Target, the twitching motility protein PilT from bacteria (the sequence may be one domain of it): MNIIDSSGWLEYFADGPHAPFFADAITKSNPDDIIVPTIIIYEVFKKILDEKNEDIALQVIAQLKRFHVVPFDEDIALAAAKISESYKIPMADSIIYATAKKYDAWIWTKDDDFKNLPKVKYCDTK
Starting binder, a nanobody: QVQLQQSGGGLVQAGGSLRLSCAASGRTSSIIRIGWFRQAPGKEREFVGGINFIYGTITYADSVRGRFTISRDDAKATVYLQMNSLKPEDTAVYYCATWTGKGFYSLVSSYGIWGQGTQVTVSS

Computed backbone of the complex, before any changes:
């Protein structure tokens, strides 16, 4: 199972220089094996809403909803709080990591906050 | 649903230019990407270039970079492929296609709705 973080989704939809790295995870997976935490829906929607407009943002969210969307529930919230305190990572990243642990999923990212954690496929952009 | 109507093409001497058009109709607001592909006789369909409507990103295959230019006219819902400095190896049937929402942008399998194809022949 795979989680693409917000930076990865934005790279993939923008056809950025690192899009092949994230496309590899998406194309090799069944749709149900791509886990989309709702915090990532928030981050992707907000970013595209800020940079473009709501119509474009909603089109991208419709593509994300073809995968396995996972809500931020109490179980994940409690796990994420412990992870944030243990690993000293931001709230959103701790929610993503807690969701990854629940589904035994790999995280695909170019975010430095994840790069030294277990089960992370890190894309070095430097 | 979306339909793609292609136009342009034809016979041109090496070093010449052509412009292909890909006009979309129907639910065009749902289109995230349009890709250009080509198929030479006896070969598999290959990526030429494409445009992403989210950020306006344009990508090219290495074999055409610097010679081909993709542009769009949003009022006409049309994407163009300007082909300059044409070579005999550019001879192929050219297709435009819409991305399905999944897969890498240069893969034939990532595209679901295809235009009818336009022959381009480059003579020496």
């Amino acid at each position: 199972m795979n989680i693409i973080d917000s930076s990865g989704w934005l790279e993939y939809f923008a056809d950025g220089p690192h899009a092949p790295f994230f496309a590899d995870a998406i194309t090799k997976s069944n749709p149900d094996d791509i886990i989309v935490p709702t915090i990532i829906i928030y981050e992707v929607f907000k970013k595209i809403l800020d940079e473009k407009n709501e119509d474009i943002a909603l089109q991208v969210i419709a593509q994300l909803k073809r995968f396995h969307v996972v809500p931020f529930d109490e179980d994940i919230a409690l796990a994420a709080a412990k992870i944030s305190e243990s690993y000293k990572i931001p709230m959103a990243d701790s929610i993503i990591y807690a969701t990854a642990k629940k589904y035994d999923a790999w995280i695909w990212t170019k975010d430095d906050d994840f790069k030294n954690l277990p089960k992370v496929k890190y894309c070095d952009t430097k | 649903q979306v339909q793609l109507q292609q136009s342009g093409g034809g016979l041109v001497q090496a070093g010449g230019s052509l412009r292909l058009s890909c006009a979309a109709s129907g639910r065009t607001s749902s289109i995230i990407r349009i890709g250009w592909f080509r198929q030479a006789p006896g070969k598999e369909r290959e990526f030429v270039g494409g445009i992403n409507f989210i950020y306006g990103t344009i990508t090219y295959a290495d074999s055409v970079r610097g010679r081909f230019t993709i542009s769009r006219d949003d009022a006409k819902a049309t994407v163009y492929l300007q082909m300059n400095s044409l070579k005999p190896e550019d001879t192929a049937v050219y297709y435009c296609a819409t991305w399905t929402g999944k897969g890498f942008y240069s893969l034939v399998s990532s595209y679901g709705i295809w235009g009818q194809g336009t022959q381009v022949t480059v003579s020496s």

The structures and binding effects described here were all computed, and only experiments could confirm them. Binder residues are numbered straight along the chain shown, not by an antibody scheme.

The site on the target was mostly helical. Y12, F13, A14, A19, P20, A23 and I26 gave it a largely nonpolar face, with I56 and V60 adding to it on another helix. Polar and charged groups lay around these: D15 in a loop, and K52, D55, Q59, Q63 and R66 on helices. The starting nanobody met this surface with all three CDRs. In CDR1, binder R33 formed a salt bridge with target D15. In CDR2, binder I54 sat against F13, I56 and V60. In CDR3, binder W99 covered Y12 and F13, while binder F104 lay on A19, P20 and A23.

## Step 1: F to K at position 104

The F to K variant at position 104 in CDR3 was predicted to bind far more weakly than the incumbent, which was kept. F104 had rested on target residues A19, P20 and A23, a small nonpolar patch. With K104 the model settled on no dependable arrangement, so no new contacts could be read. A likely reason is that a charged lysine is a poor substitute for an aromatic ring on a nonpolar surface.

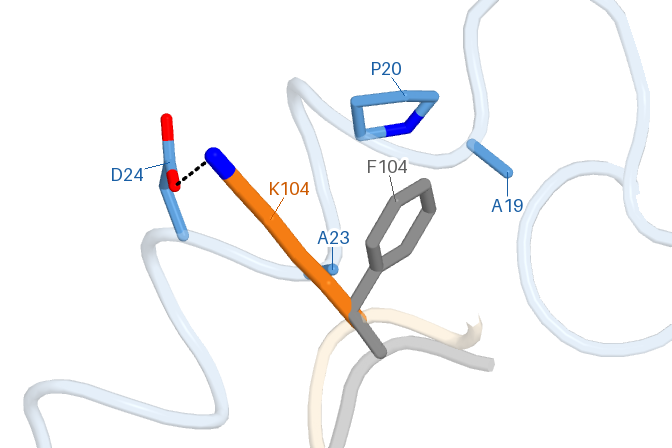
F to K at binder position 104, old side chain gray and new one orange, with target residues A19, P20, A23 and D24 in blue. Dashes in these pictures mark polar contacts in a single prediction; the discussion ignores those that don't recur across predictions.

## Step 2: I to Q at position 54

As a result of I to Q at position 54 in CDR2, much of the predicted affinity toward the target was lost, and the incumbent stayed. I54 had packed against target F13, I56 and V60. Q54 is similar in length but polar, and the model could not place it reliably. The loss probably reflects putting an amide where the target offered mainly hydrophobic side chains.

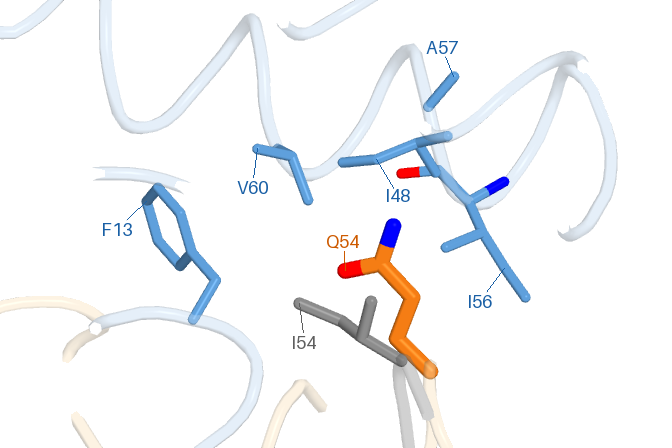
I to Q at binder position 54, with the variant laid onto the earlier design's pose and target residues F13, I48, I56, A57 and V60 shown.

## Step 3: Y to L at position 55 and T to H at position 59

The effect of this CDR2 pair on predicted binding, judged against the incumbent, was a large reduction, and neither replacement was carried forward. Y55 had packed on target A14 and K52 and hydrogen-bonded to E51, whereas T59 had no steady contact with the target. Leucine cannot make a side-chain hydrogen bond, so losing the one to E51 may have contributed. The variant's interface was not resolved with any confidence, however, and the two replacements were never separated.

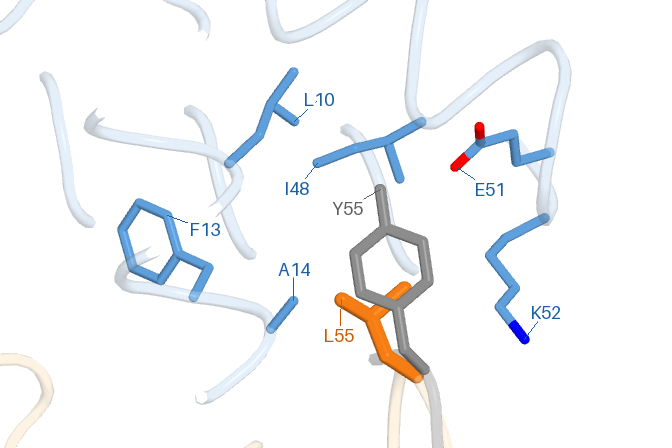
Y to L at binder position 55, with the variant laid onto the earlier design's pose and target residues L10, F13, A14, I48, E51 and K52 shown.

## Step 4: I to F at position 54

Introducing I to F at position 54 gave a large decline in predicted binding, so the incumbent remained the I54 design. This replacement kept the side chain hydrophobic but made it bulkier. The old contacts were again F13, I56 and V60 on the target, and again no trustworthy new set replaced them. Together with step 2, this suggests that the spot depended on size as well as on greasiness.

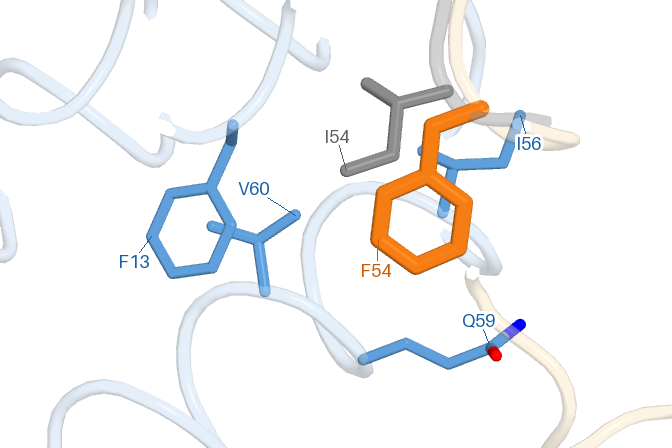
I to F at binder position 54, beside target residues F13, I56, Q59 and V60.

## Step 5: Y to L at position 105

The Y to L variant at position 105 in CDR3 was predicted to bind more weakly than the incumbent, a plain loss, and it was dropped. Y105 had packed against target D15, the acidic loop residue that binder R33 also engaged. L105 had no reliably modelled contact. Leucine lacks both the ring and the hydroxyl of tyrosine, and a purely aliphatic side chain is probably a poorer neighbor for an acid.

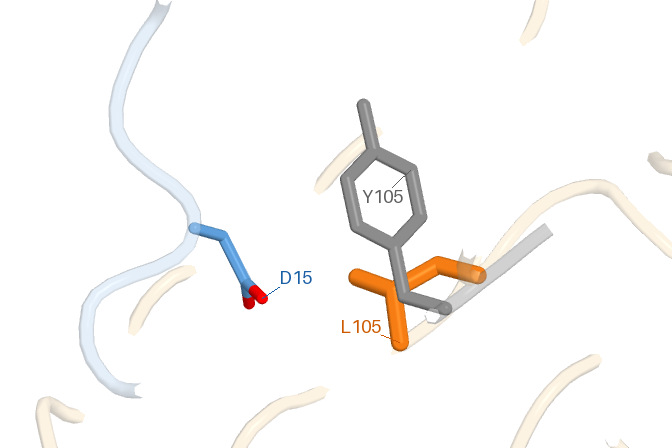
Y to L at binder position 105, beside target residue D15.

## Step 6: R to S at position 33

As a result of R to S at position 33 in CDR1, predicted affinity fell sharply, and the incumbent was retained. R33 had done several jobs: its side chain hydrogen-bonded to the backbone of target Y12, packed on target D15 and formed a salt bridge with that same aspartate. Serine is short and uncharged, so it could not keep the salt bridge. That loss is the likeliest reason for the decline, although the variant's own contacts were left undefined.

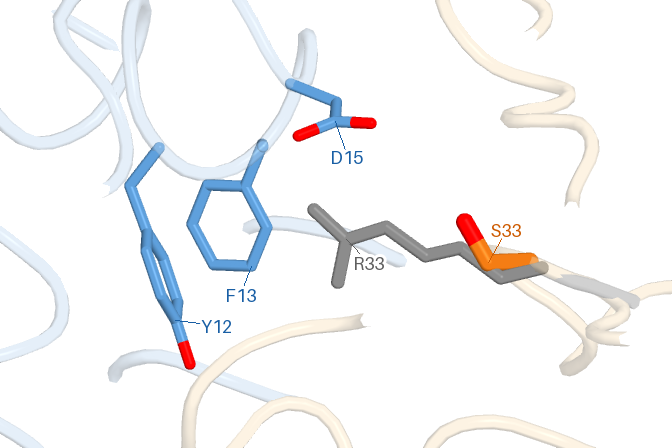
R to S at binder position 33, beside target residues Y12, F13 and D15.

## Step 7: K to P at position 102

The effect of K to P at position 102 in CDR3, judged against the incumbent, was a large improvement in predicted binding, and P102 was carried forward. K102 had packed on target I26 and hydrogen-bonded to the backbone of target S29. P102 gave up both and lay against target R66 and F67 instead.

Other contacts moved too. Binder W99 gained packing on target Q63, binder S30 reached Q59, and the backbone of binder T100 bonded to Q63. In exchange, the backbone bond from binder S29 to Q59 was lost, as were the contacts of binder I32 with Q63 and of binder I54 with V60. One plausible factor is that an uncharged residue suited the neighborhood of the positively charged R66 better than lysine did.

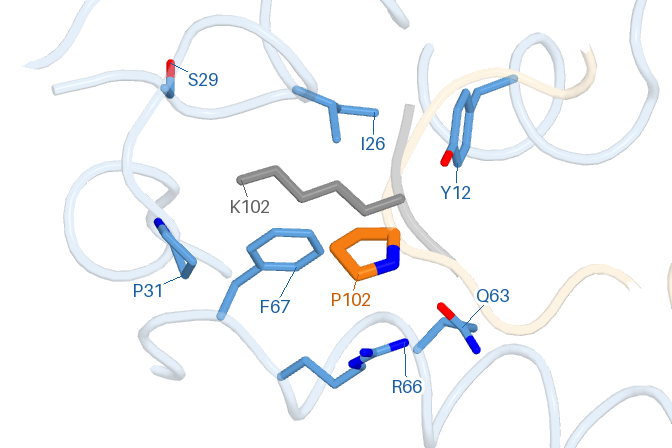
K to P at binder position 102, beside target residues Y12, I26, S29, P31, Q63, R66 and F67.

## Step 8: S to G at position 29 and Y to G at position 55

Introducing these two glycines, one in CDR1 and one in CDR2, gave an improvement in predicted binding, and both joined the incumbent. On paper they removed contacts. S29 had hydrogen-bonded to target D55, and Y55 had packed on A14, E51 and K52 with a hydrogen bond to E51; the glycines made only slight contact with the target.

Nearby residues partly made up for this. The backbone of binder F53 bonded to K52, replacing a similar bond from I54, while I54 gained packing on A14 and the side chain of T57 bonded to the backbone of D15. Whether these shifts account for the gain is unclear, and it cannot be assigned to either glycine alone.

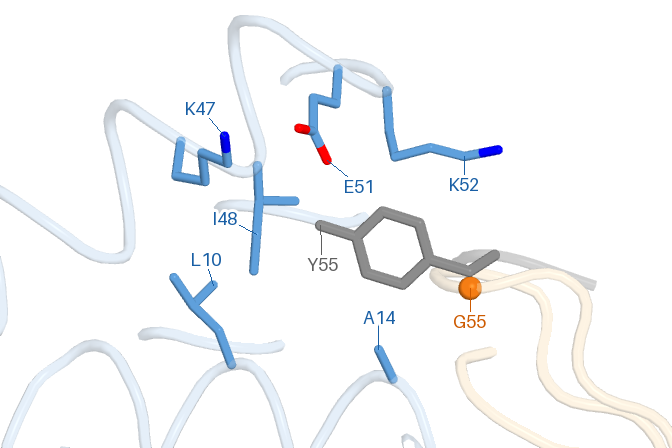
Y to G at binder position 55, beside target residues L10, A14, K47, I48, E51 and K52.

## Step 9: F to K at position 104

The F to K variant at position 104, now tested on the improved background, was predicted to bind far more weakly than the incumbent, which was kept. This time the lysine could be placed: it left A19, P20 and A23 and hydrogen-bonded to target N30. Binder R33 lost its packing on D15, and T57 lost its bond to the backbone of A14. Binder P102 gained contacts with Y12 and I26, but one polar bond and these additions apparently did not compensate for the lost aromatic packing.

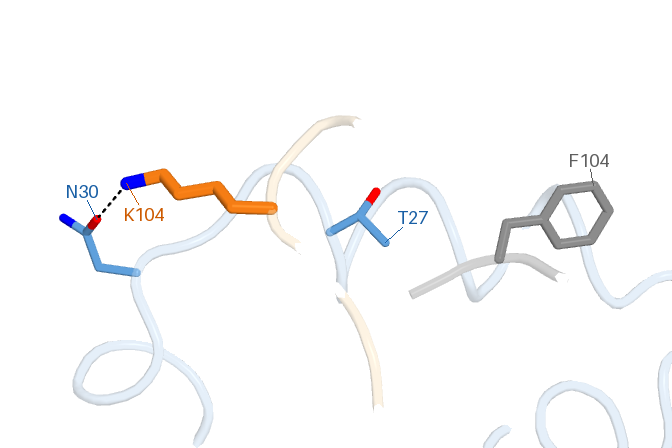
F to K at binder position 104, with the old binder laid onto the new pose and target residues T27 and N30 shown.

## Step 10: T to V at position 100

As a result of T to V at position 100 in CDR3, predicted affinity was neither gained nor lost, and the incumbent kept its threonine. Residue 100 bonded to target Q63 and R66 through its backbone, and V100 made the same bonds. Because the side chain was not the part in use, a change of similar size probably mattered little.

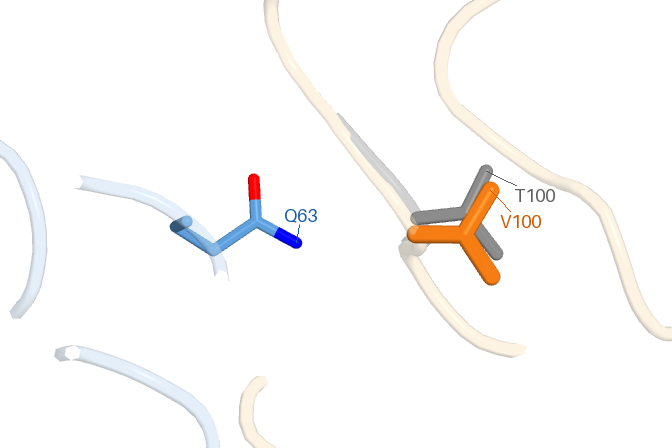
T to V at binder position 100, beside target residue Q63.

## Step 11: I to T at position 34

The effect of I to T at position 34 in CDR1 on predicted binding, judged against the incumbent, was neutral, and I34 stayed. Neither side chain had a steady contact with the target, which fits the absence of any clear change.

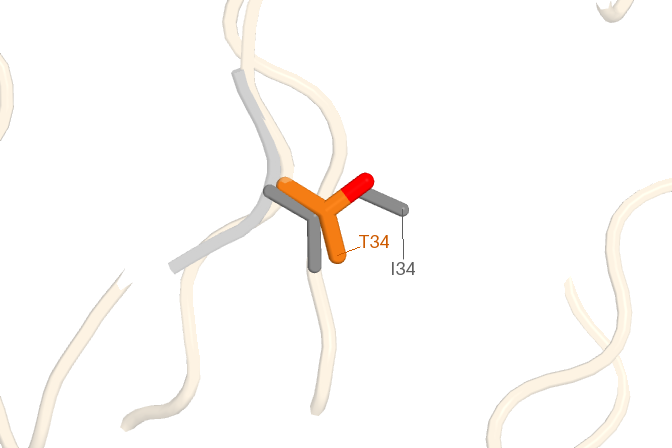
I to T at binder position 34, with no target residue close enough to be drawn.

## Step 12: I to T at position 58 and F to K at position 104

Introducing this pair gave a large decline in predicted binding, and the incumbent was unchanged. Position 58 in CDR2 touched nothing on the target before or after. At position 104, the packing on A19, P20 and A23 gave way to a marginal contact with N30, and binder R33 lost its packing on D15. The result matched that of F to K alone, though the pair does not show what I to T did by itself.

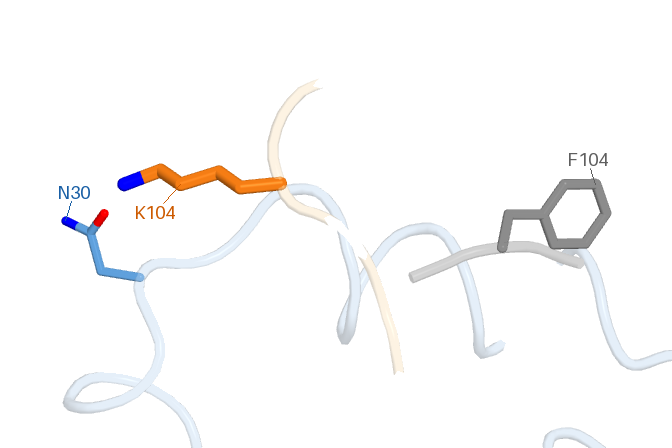
F to K at binder position 104, with the old binder laid onto the new pose and target residue N30 shown.

## Step 13: F to K at position 104 and V to A at position 108

The variant with both CDR3 replacements was predicted to bind far more weakly than the incumbent, and it was set aside. Position 108 had no steady target contact in either form. K104 came only marginally close to T27, and binder R33 lost its bonds to the backbones of Y12 and F13 as well as its packing on D15. Lysine's poor match to the nonpolar patch again offers a likely explanation, with any share from V to A unknown.

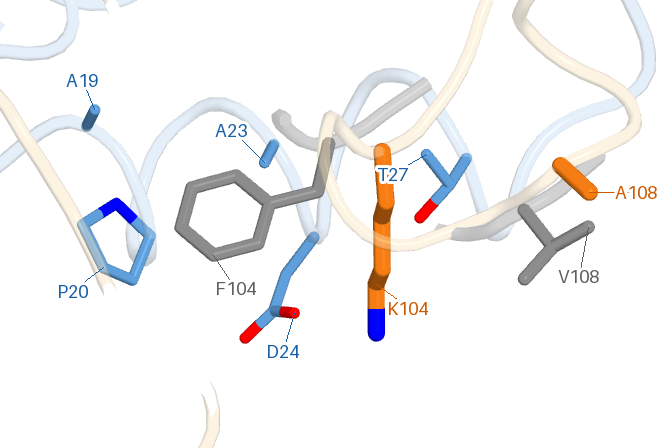
F to K at binder position 104 and V to A at 108, with target residues A19, P20, A23, D24 and T27 shown.

## Step 14: W to R at position 99

As a result of W to R at position 99 in CDR3, much of the predicted affinity was lost, and the incumbent kept its tryptophan. W99 had packed on target Y12, F13 and Q63. The model gave no firm placement for R99. Arginine is long but lacks an aromatic ring and carries a charge, which probably made it a poor replacement against two aromatic residues.

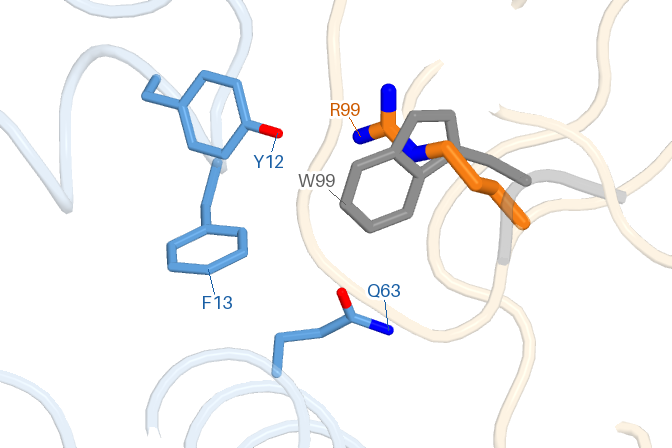
W to R at binder position 99, with the variant laid onto the earlier design's pose and target residues Y12, F13 and Q63 shown.

## Step 15: T to D at position 57 and Y to L at position 105

The effect of this pair on predicted binding, judged against the incumbent, was a large reduction, and neither replacement was kept. The side chain of T57, in CDR2, had bonded to the backbones of target A14 and D15 and packed on D15, which Y105 also contacted. An added aspartate would bring negative charge toward an acidic residue, a likely handicap. Y to L had already looked unfavorable alone in step 5, so the loss cannot be pinned on position 57.

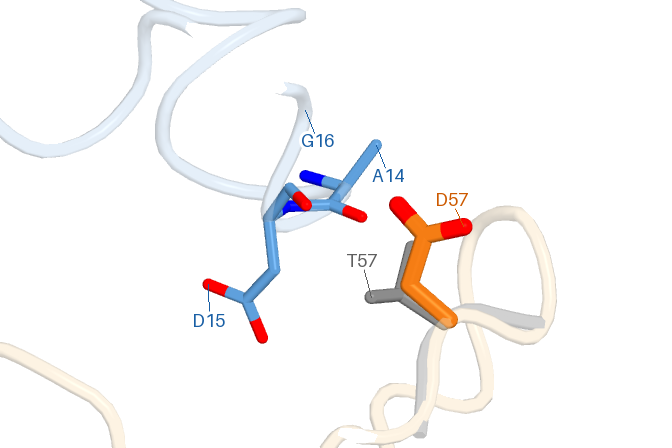
T to D at binder position 57, with the variant laid onto the earlier design's pose and target residues A14, D15 and G16 shown.

## Step 16: P to R at position 102

Introducing P to R at position 102 gave a large decline in predicted binding, and P102 stayed in the incumbent. The proline had packed on target R66, while R102 had no contacts that could be trusted. Like-charge repulsion with R66 is a plausible cause, and it agrees with the earlier gain when lysine left this position.

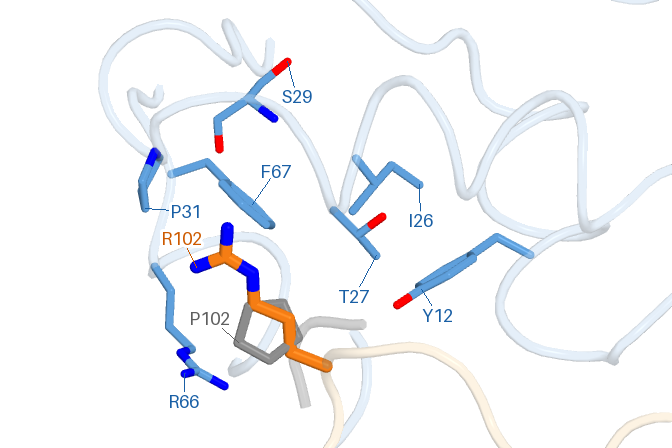
P to R at binder position 102, beside target residues Y12, I26, T27, S29, P31, R66 and F67.

## Step 17: I to L at position 32 and F to K at position 104

The variant with these two replacements was predicted to bind far more weakly than the incumbent, which stood. In CDR1, L32 kept the same packing on target Q59 and V60 that I32 had made. K104 exchanged A19, P20 and A23 for a hydrogen bond to N30, and binder R33 again lost its packing on D15. The contacts point toward position 104, but I to L was not tested alone.

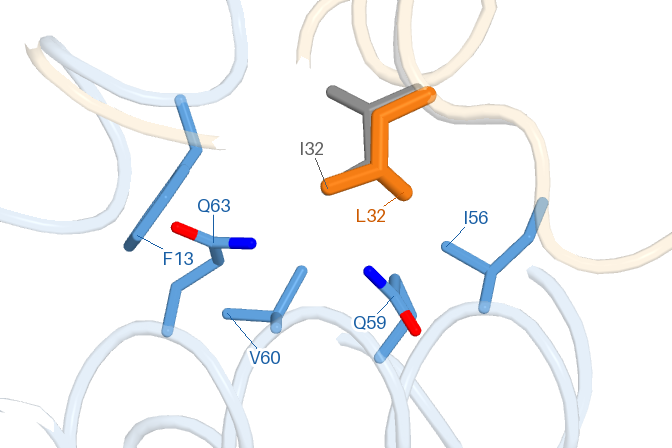
I to L at binder position 32, beside target residues F13, I56, Q59, V60 and Q63.

## The final design

The best design was the one reached at step 8, carrying K to P at position 102, S to G at 29 and Y to G at 55. It was predicted to bind far better than the starting nanobody, through a confidently modelled interface.

Final binder: QVQLQQSGGGLVQAGGSLRLSCAASGRTGSIIRIGWFRQAPGKEREFVGGINFIGGTITYADSVRGRFTISRDDAKATVYLQMNSLKPEDTAVYYCATWTGPGFYSLVSSYGIWGQGTQVTVSS

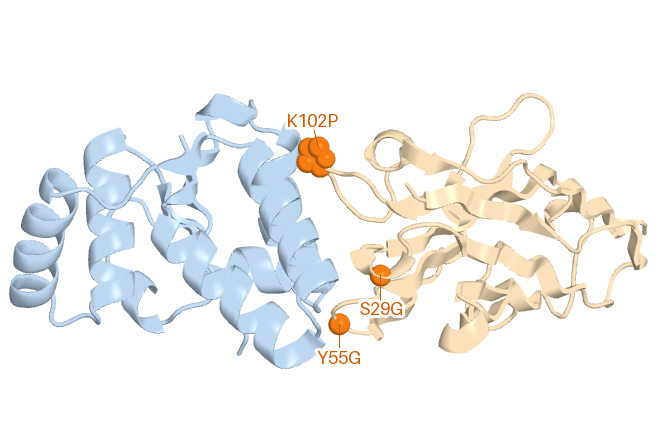
The whole final complex, with the target in pale blue, the binder in pale orange and the side chains that differ from the start as orange spheres.

## What this target wants from a binder

The predictions favor a binder that matches the target's nonpolar helical face and also answers the acid at its edge. Position 104 should carry an aromatic side chain such as phenylalanine over A19, P20 and A23; lysine there was unfavorable alone on two backgrounds and in every combination. Position 99 favors tryptophan against Y12 and F13, and arginine is best avoided. Position 54 favors isoleucine, since both a polar and a bulkier replacement lost predicted affinity.

Around D15, the predictions favor arginine at 33 and tyrosine at 105. Threonine at 57 made useful-looking contacts there, but aspartate was tried only alongside another unfavorable change, so the case against it is incomplete.

Near R66, position 102 favors proline over lysine or arginine. Glycines at 29 and 55 helped as a pair, with their separate shares unknown. Position 100 worked through its backbone and tolerated valine, and position 34, away from the target, tolerated threonine.